# Reshaping a nanobody against a Bacillota hydrolase

The target is a Zn-dependent hydrolase from Bacillota, and the sequence used may be just one domain of it.

Target sequence: MIVVVSINMKEFKIAAGPDIISRGFVYMRESGDLISEAQVLISKHLEKVLERKTNQWSEIKNEITETLAPFLYERTKRRPMILPIIMEI

The site lies mostly on strands, where the target presents the hydrophobic side chains I2, V4, I21, L83, I85 and M87. Around them are the charged D19, R23 and E88, along with W57 and K61 on a helix.

The binder was a 120-residue nanobody, numbered here sequentially along the chain rather than by an antibody scheme.

Starting nanobody: QVQLVETGGGLVQAGGSLRLSCAASGNIDNIILMGWFRQAPGKQRELVAAIVLEVRTFYADSVKGRFTISRDNTKGSVYLQMNSLKPEDTAVYYCAAALSGDDGIPTAYWGRGTQVTVSS

Computed backbone of the complex, before any changes:
């Protein structure tokens, strides 16, 4: 599962996404709603991290993984590989 | 360093087609995402289409079935075929590339953008 998010580090804001690429995760019947919920959850947690005005990209990357992995396990009982791709604007 | 150059934007009537091209040059071996974002006036930039890890394609829901991303054999060029264009597709379209980064530090490159205007 790939997560693409664009971040403006001068304003400490999400500039685009998060967008989730889950093509290899096709066995989920409610994948549309699950993806939308995951996007909202990741956005909420990243916004809180960015309020601290961190310059640490690893902290942002880890927040995506640490947020998404438990959510996916609770909803699907699966632990897919998560690859965050963070793009600075 | 990577440089990205877009071509193919312009004015087109609704229902028409355009083909965008993006050429990457420089140290392109570590590109893990290459694709297209767009930004309309007063709106947030959004990912439109991408090729990720050389083989995985992404399309925004608003463009599925109308837009097709493709690449040539060299990894250095991507194309966006835009069919059945709507006024809502009017935006500046940016070519973008993400490189694999060590230590969680992202490296991203953006083109200057090309205007696409779809008249009703």
């Amino acid at each position: 599962m790939i997560v693409v998010v664009s971040i403006n580090m001068k304003e400490f804001k999400i500039a685009a996404g998060p967008d989730i690429i889950s093509r290899g995760f096709v066995y989920m019947r409610e994948s549309g709603d699950l993806i939308s919920e995951a996007q909202v959850l990741i956005s909420k947690h990243l916004e809180k991290v960015l309020e601290r005005k961190t310059n640490q990209w690893s902290e942002i990357k880890n927040e995506i993984t640490e947020t998404l992995a438990p959510f996916l396990y609770e909803r699907t009982k699966r632990r897919p590989m998560i690859l965050p791709i963070i793009m600075e604007i | 360093q990577v440089q990205l150059v877009e071509t193919g934007g312009g004015l087109v009537q609704a229902g028409g087609s355009l083909r965008l091209s993006c050429a990457a040059s420089g140290n392109i071996d570590n590109i893990i995402l290459m694709g297209w974002f767009r930004q309309a006036p007063g709106k947030q930039r959004e990912l439109v289409a991408a090729i990720v890890l050389e083989v995985r394609t992404f399309y925004a829901d608003s463009v599925k079935g109308r837009f097709t991303i493709s690449r040539d054999n060299t990894k250095g060029s991507v194309y966006l075929q835009m069919n059945s264009l709507k006024p809502e597709d009017t935006a500046v379209y940016y070519c973008a590339a993400a490189l694999s980064g060590d230590d969680g530090i992202p490296t991203a490159y953006w083109g200057r953008g090309t205007q696409v205007t779809v008249s009703s």

It met the site with its three CDR loops and several framework residues. Each mutant was made from the best design so far, the incumbent, and compared with it. Every structure and binding effect described here was computed, and none was measured.

1. A96→Y, in CDR3, made predicted affinity fall sharply. The alanine had only grazed target M87, and with tyrosine the model could not settle on a binding arrangement. There may be too little room here for a ring.

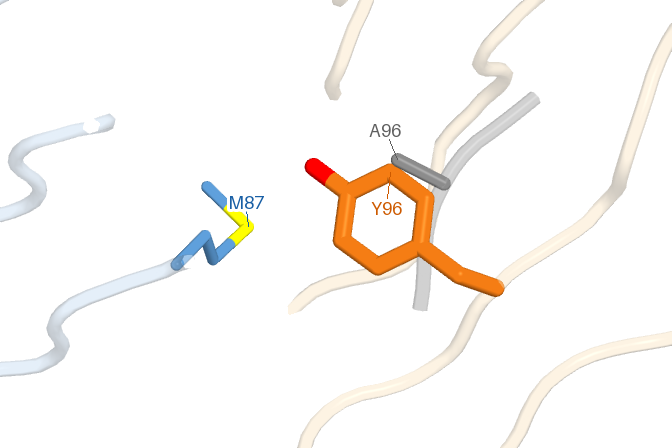
A96→Y beside target M87, with the old side chain gray, the new one orange and target residues blue, as in the other close-ups. Dashes in these pictures mark polar contacts in a single prediction; the text goes by what most predictions agree on, which may be fewer bonds.

2. L33→Y in CDR1, with L53→E and R56→S in CDR2, was predicted to be very harmful. L33 had rested on target V4, I85 and M87, and L53 on I2 and L83, while R56 was marginal. The mutant could not be placed reliably. Putting polar groups on that greasy surface is a plausible cause, though no single substitution can be blamed.

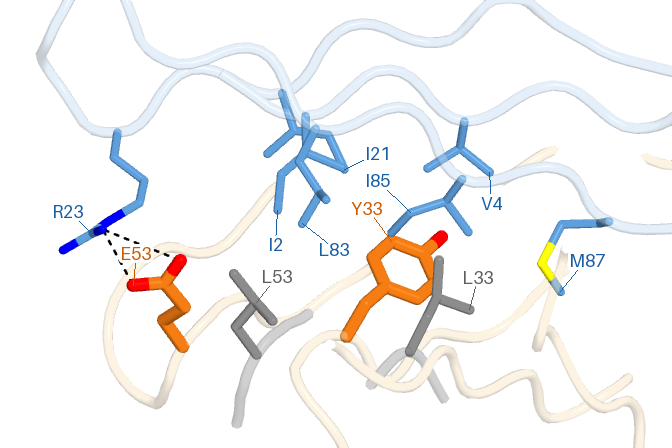
L33→Y and L53→E near target I2, V4, L83, I85 and M87.

3. With L53→M, V55→P and G104→I, computed binding went far down. Besides L53's hydrophobic contacts, this altered V55 and G104, which brushed target R23 and K61 respectively. No dependable complex emerged. Adding a proline or removing a glycine can distort a loop, but these effects were not separated.

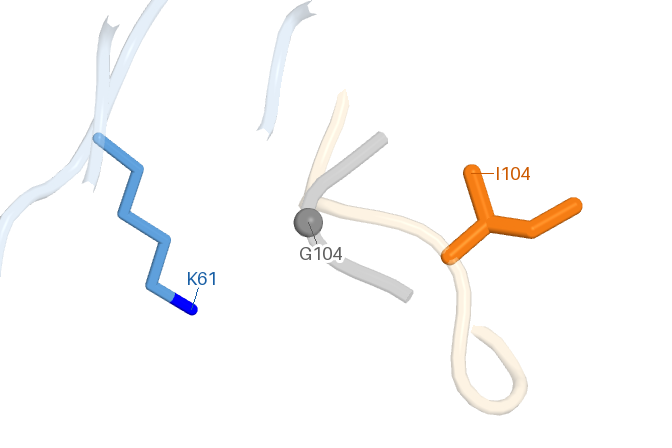
G104→I near target K61, with the mutant laid onto the earlier design's pose.

4. F58→A left the nanobody much less likely to bind, by the model. This CDR2 ring had lain against target D19 and I21, and without it the docking became uncertain. A methyl group probably cannot cover the same surface.

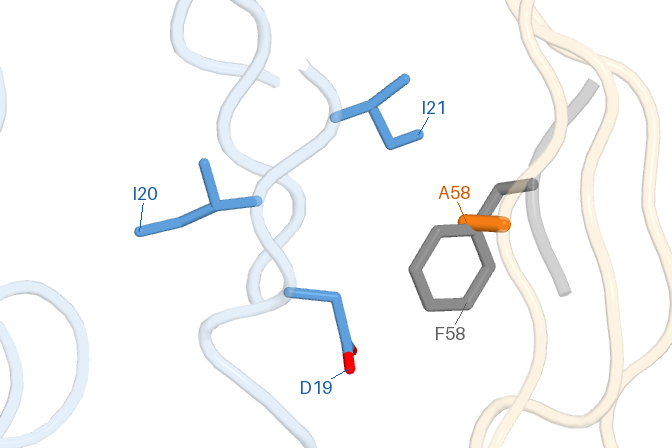
F58→A beside target D19, I20 and I21.

5. P106→W, in CDR3, left predicted affinity about level. Proline had touched target W57 and I86. Tryptophan instead lay against L83, P84 and I85 and hydrogen-bonded to the P84 backbone, while binder Q44 gained contact with target A16. The new contacts apparently only made up for the old, and proline stayed.

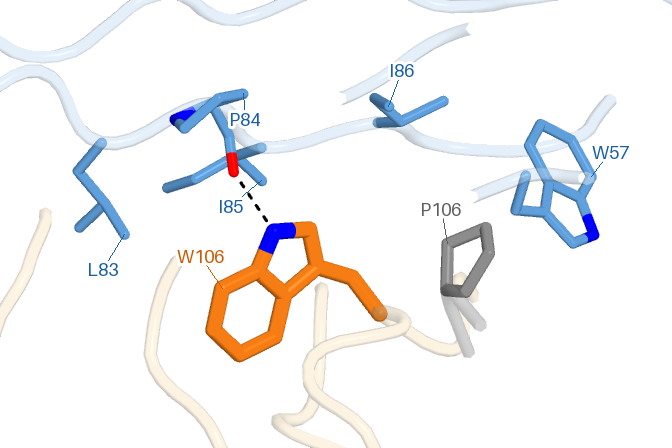
P106→W among target W57, L83, P84, I85 and I86.

6. D103→Y was predicted to be harmless, but no help. Neither side chain made lasting contact with the target, which likely explains why this CDR3 position tolerated such different chemistry. The incumbent kept its aspartate.

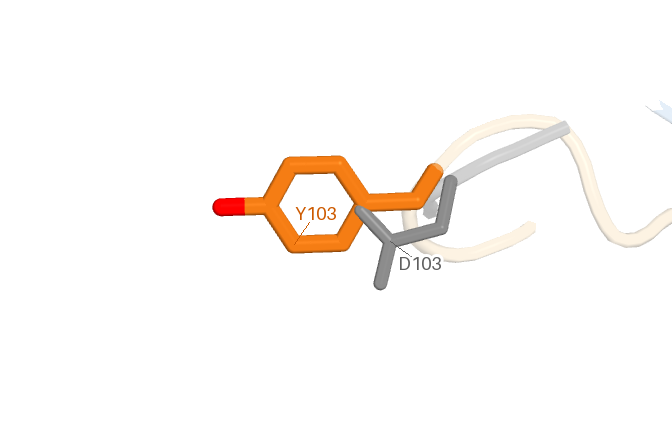
D103→Y, with no target residue close enough to be drawn.

7. A108→S raised predicted affinity and became the incumbent. Serine preserved this CDR3 position's contact with target M87 and added a hydrogen bond to the backbone of E88. A hydroxyl seems to suit the spot because it offers a polar partner with little extra bulk.

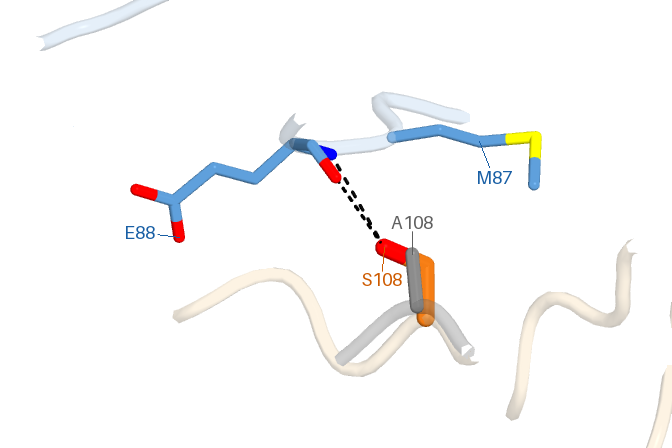
A108→S beside target M87 and E88.

8. V52→I, F58→H and S108→K together were far inferior by the computed score. V52, in CDR2, had sat on target I2 and I21, F58 on D19 and I21, and S108 against M87 and the E88 backbone. With all three changed, the model found no trustworthy fit, and the responsible substitution is unknown.

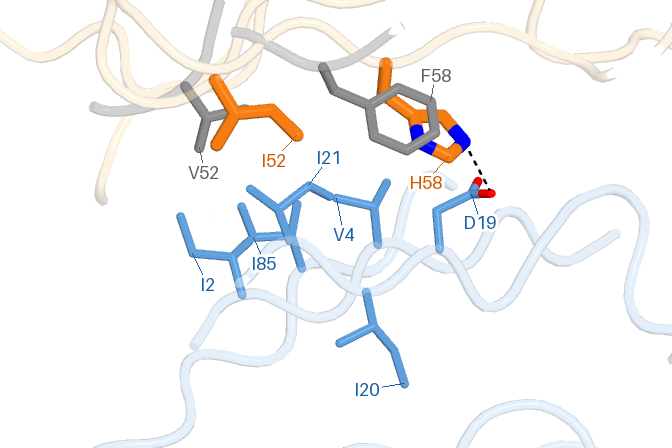
V52→I and F58→H near target I2, D19 and I21.

9. After P106→Y, computed binding was essentially unchanged. Tyrosine traded proline's contacts with target W57 and I86 for one with I85, and neighbouring binder I105 picked up contact with W57. As with tryptophan, an aromatic ring seemed to fit without adding anything, and it was not kept.

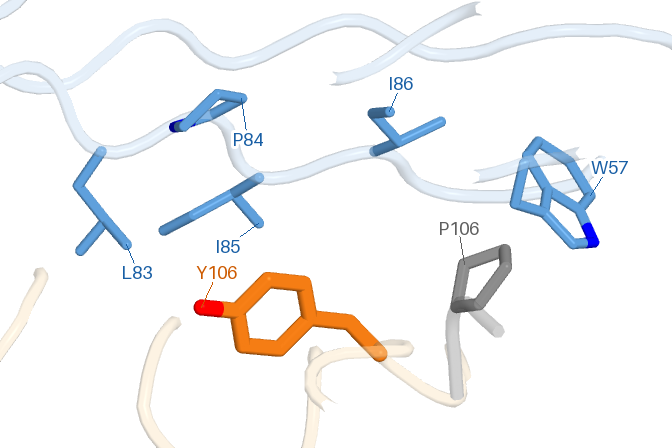
P106→Y near target W57, I85 and I86.

10. L53→W was predicted to be harmful. Leucine had nestled against target I2 and L83, whereas tryptophan made no persistent contact. Binder L33 also lost target V4, and binder A98 lost M87. The larger ring may have failed to fit and shifted the surrounding interface.

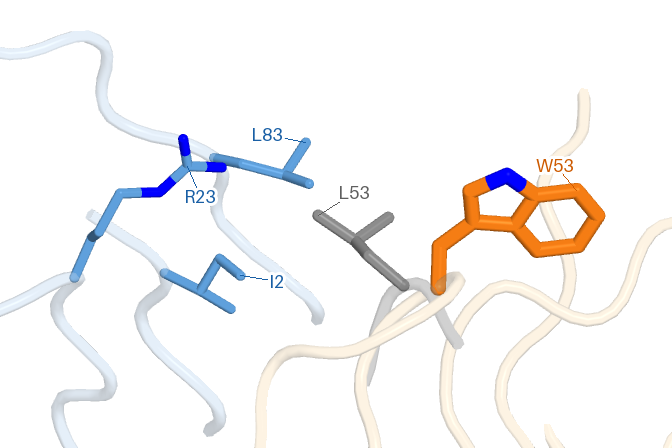
L53→W near target I2, R23 and L83.

11. V52→K sent computed binding steeply down. Valine had met target I2 and I21, and the lysine mutant had no convincing placement. Burying a charge among isoleucines is costly, which would account for the result.

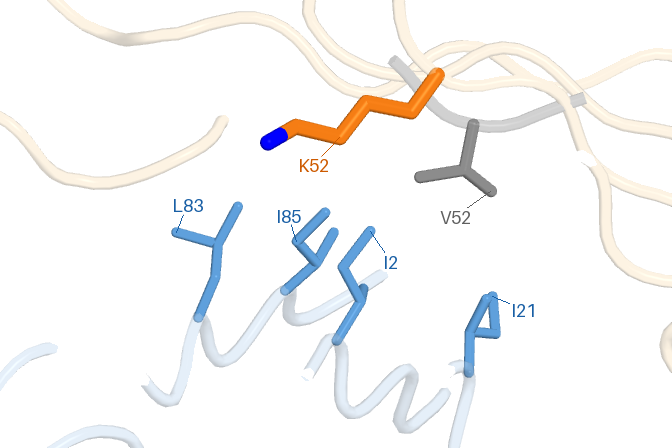
V52→K among target I2, I21, L83 and I85.

12. P106→E was predicted to be helpful and joined S108 in the incumbent. In place of proline's contacts with target W57 and I86, glutamate formed a salt bridge with K61 and leaned on I85. Binder G104 gained a backbone hydrogen bond to K61, while binder I105 and R56 gained contacts with target W57 and I2, respectively. Binder L33 let go of I85. Since the aromatics had brought no benefit here, pairing with the lysine is the likely advantage.

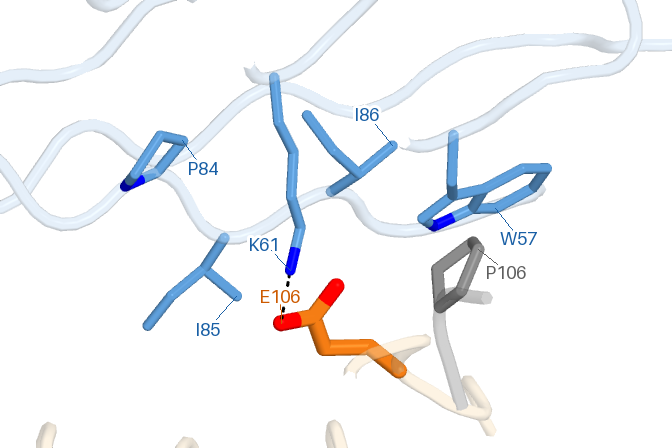
P106→E with target W57, K61, I85 and I86.

13. With E106→K, predicted affinity fell. The salt bridge to target K61 and this residue's contact with I85 vanished, as did binder G104's hydrogen bond. Binder L33 recovered I85, but lysine itself found no stable partner. The reversal supports the idea that negative charge is useful beside K61.

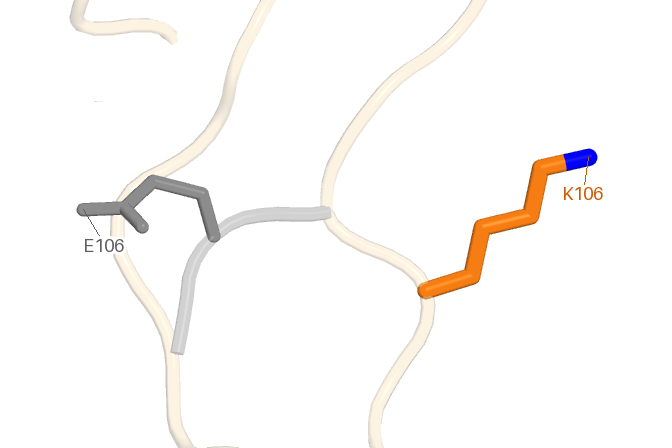
E106→K, with the old binder laid onto the new pose and no target residue close enough to be drawn.

14. A98→N, in CDR3, was much inferior by the computed score. Asparagine kept alanine's contact with target M87, reached I85 and hydrogen-bonded to the I86 backbone. However, binder L33 and F37 both lost M87, and binder G104 lost its bond to K61. The larger, polar side chain seems to have gained its own contacts at the expense of others.

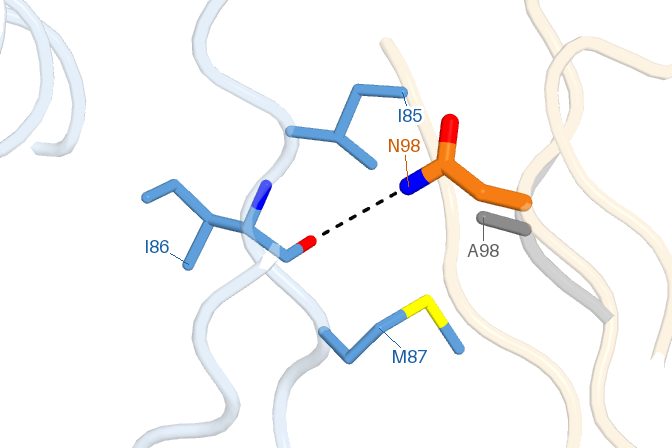
A98→N against target I85, I86 and M87.

15. I32→L, in CDR1, made no real difference to computed binding. Isoleucine had rested on target I85, which leucine only skimmed. That contact appears to contribute little, and isoleucine was retained.

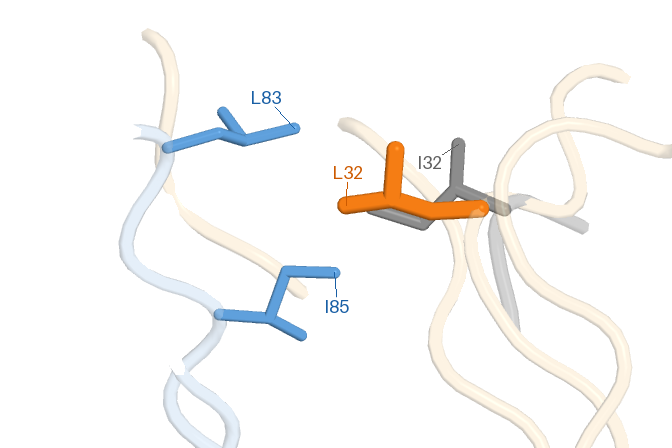
I32→L near target L83 and I85.

16. V55→E, R56→I and F58→Y, all in CDR2, made the nanobody more likely to bind, by the model, and all three were carried forward. Y58 kept the ring's contacts with target D19 and I21 and added a hydrogen bond to D19. R56 had touched target I2 but sat near the like-charged R23, whereas I56 rested against R23. E55 just reached R23, where valine had held no steady contact. Binder Q44 and R45 gained target A16 and I89, respectively, and binder V52 lost I21. Reduced repulsion and the new hydrogen bond are both plausible contributors, but neither was tested alone.

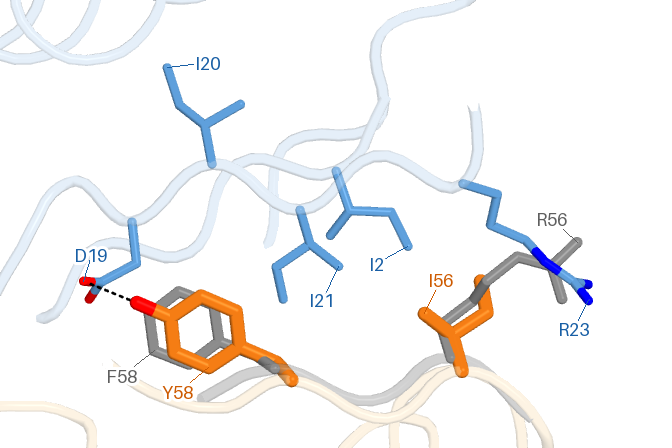
F58→Y and R56→I near target I2, D19, I21 and R23.

17. A96→V lowered predicted affinity. Valine pressed more fully on target M87 than alanine had, yet binder A98 lost M87 and binder R45 lost target I89. Together with the tyrosine result, this suggests that extra bulk here crowds the interface.

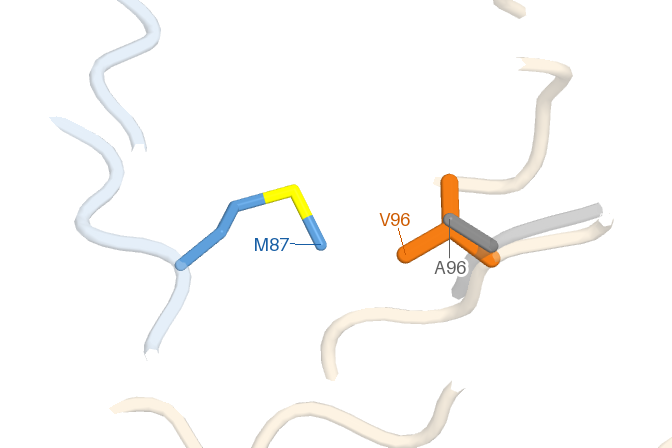
A96→V beside target M87.

18. Y58→H, I105→T and S108→R were predicted to be severely harmful in combination. Histidine held target I21 but gave up D19, and threonine lost isoleucine's contact with W57. Arginine touched target W57, I86 and M87 and bonded to the backbone of I86 instead of E88, but brought positive charge near K61. Binder L33 regained I85, while binder L47, A98 and G104 lost target V4, M87 and K61, respectively. Any of the three substitutions could have contributed.

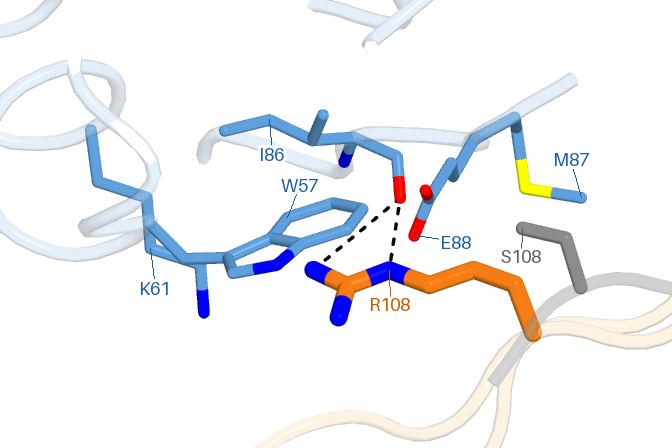
S108→R among target W57, K61, I86, M87 and E88.

The best design overall was mutant 16, carrying V55→E, R56→I, F58→Y, P106→E and A108→S. Its predicted binding was far better than that of the starting nanobody, and its interface was modelled with confidence.

Final nanobody: QVQLVETGGGLVQAGGSLRLSCAASGNIDNIILMGWFRQAPGKQRELVAAIVLEEITYYADSVKGRFTISRDNTKGSVYLQMNSLKPEDTAVYYCAAALSGDDGIETSYWGRGTQVTVSS

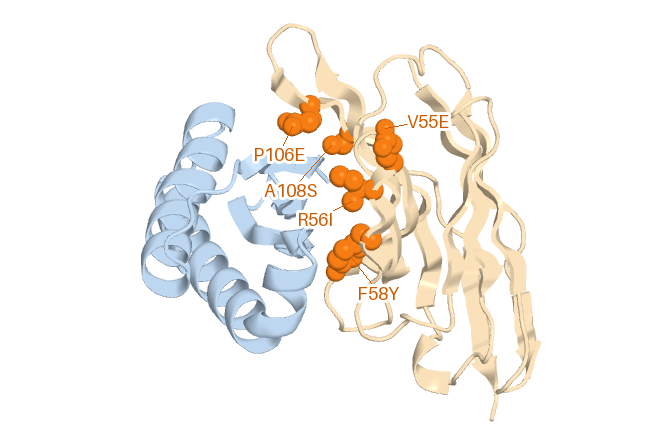
The final complex, with the target pale blue, the binder pale orange and side chains that differ from the start shown as orange spheres.

For this target, the predictions favor a snug hydrophobic centre. Binder L33, F37, A98 and W110 gather around target M87, with A96 close by, and positions 96 and 98 did best left as alanine. Binder V52 and L53 cover target I2 and L83 and appear to need modest aliphatic side chains. The unvaried framework residues Q44, R45 and L47 extend the interface.

Around that centre, the predictions favor matched polar groups: glutamate at binder 106 for target K61, serine at 108 for the E88 backbone, and an aromatic ring at 58 over D19 and I21. Tyrosine there worked as part of a set with E55 and I56 beside target R23. They argue against extra bulk at binder 53, 96 or 98, lysine at 52 or 106, loss of the ring at 58, and probably positive charge facing target K61 or R23.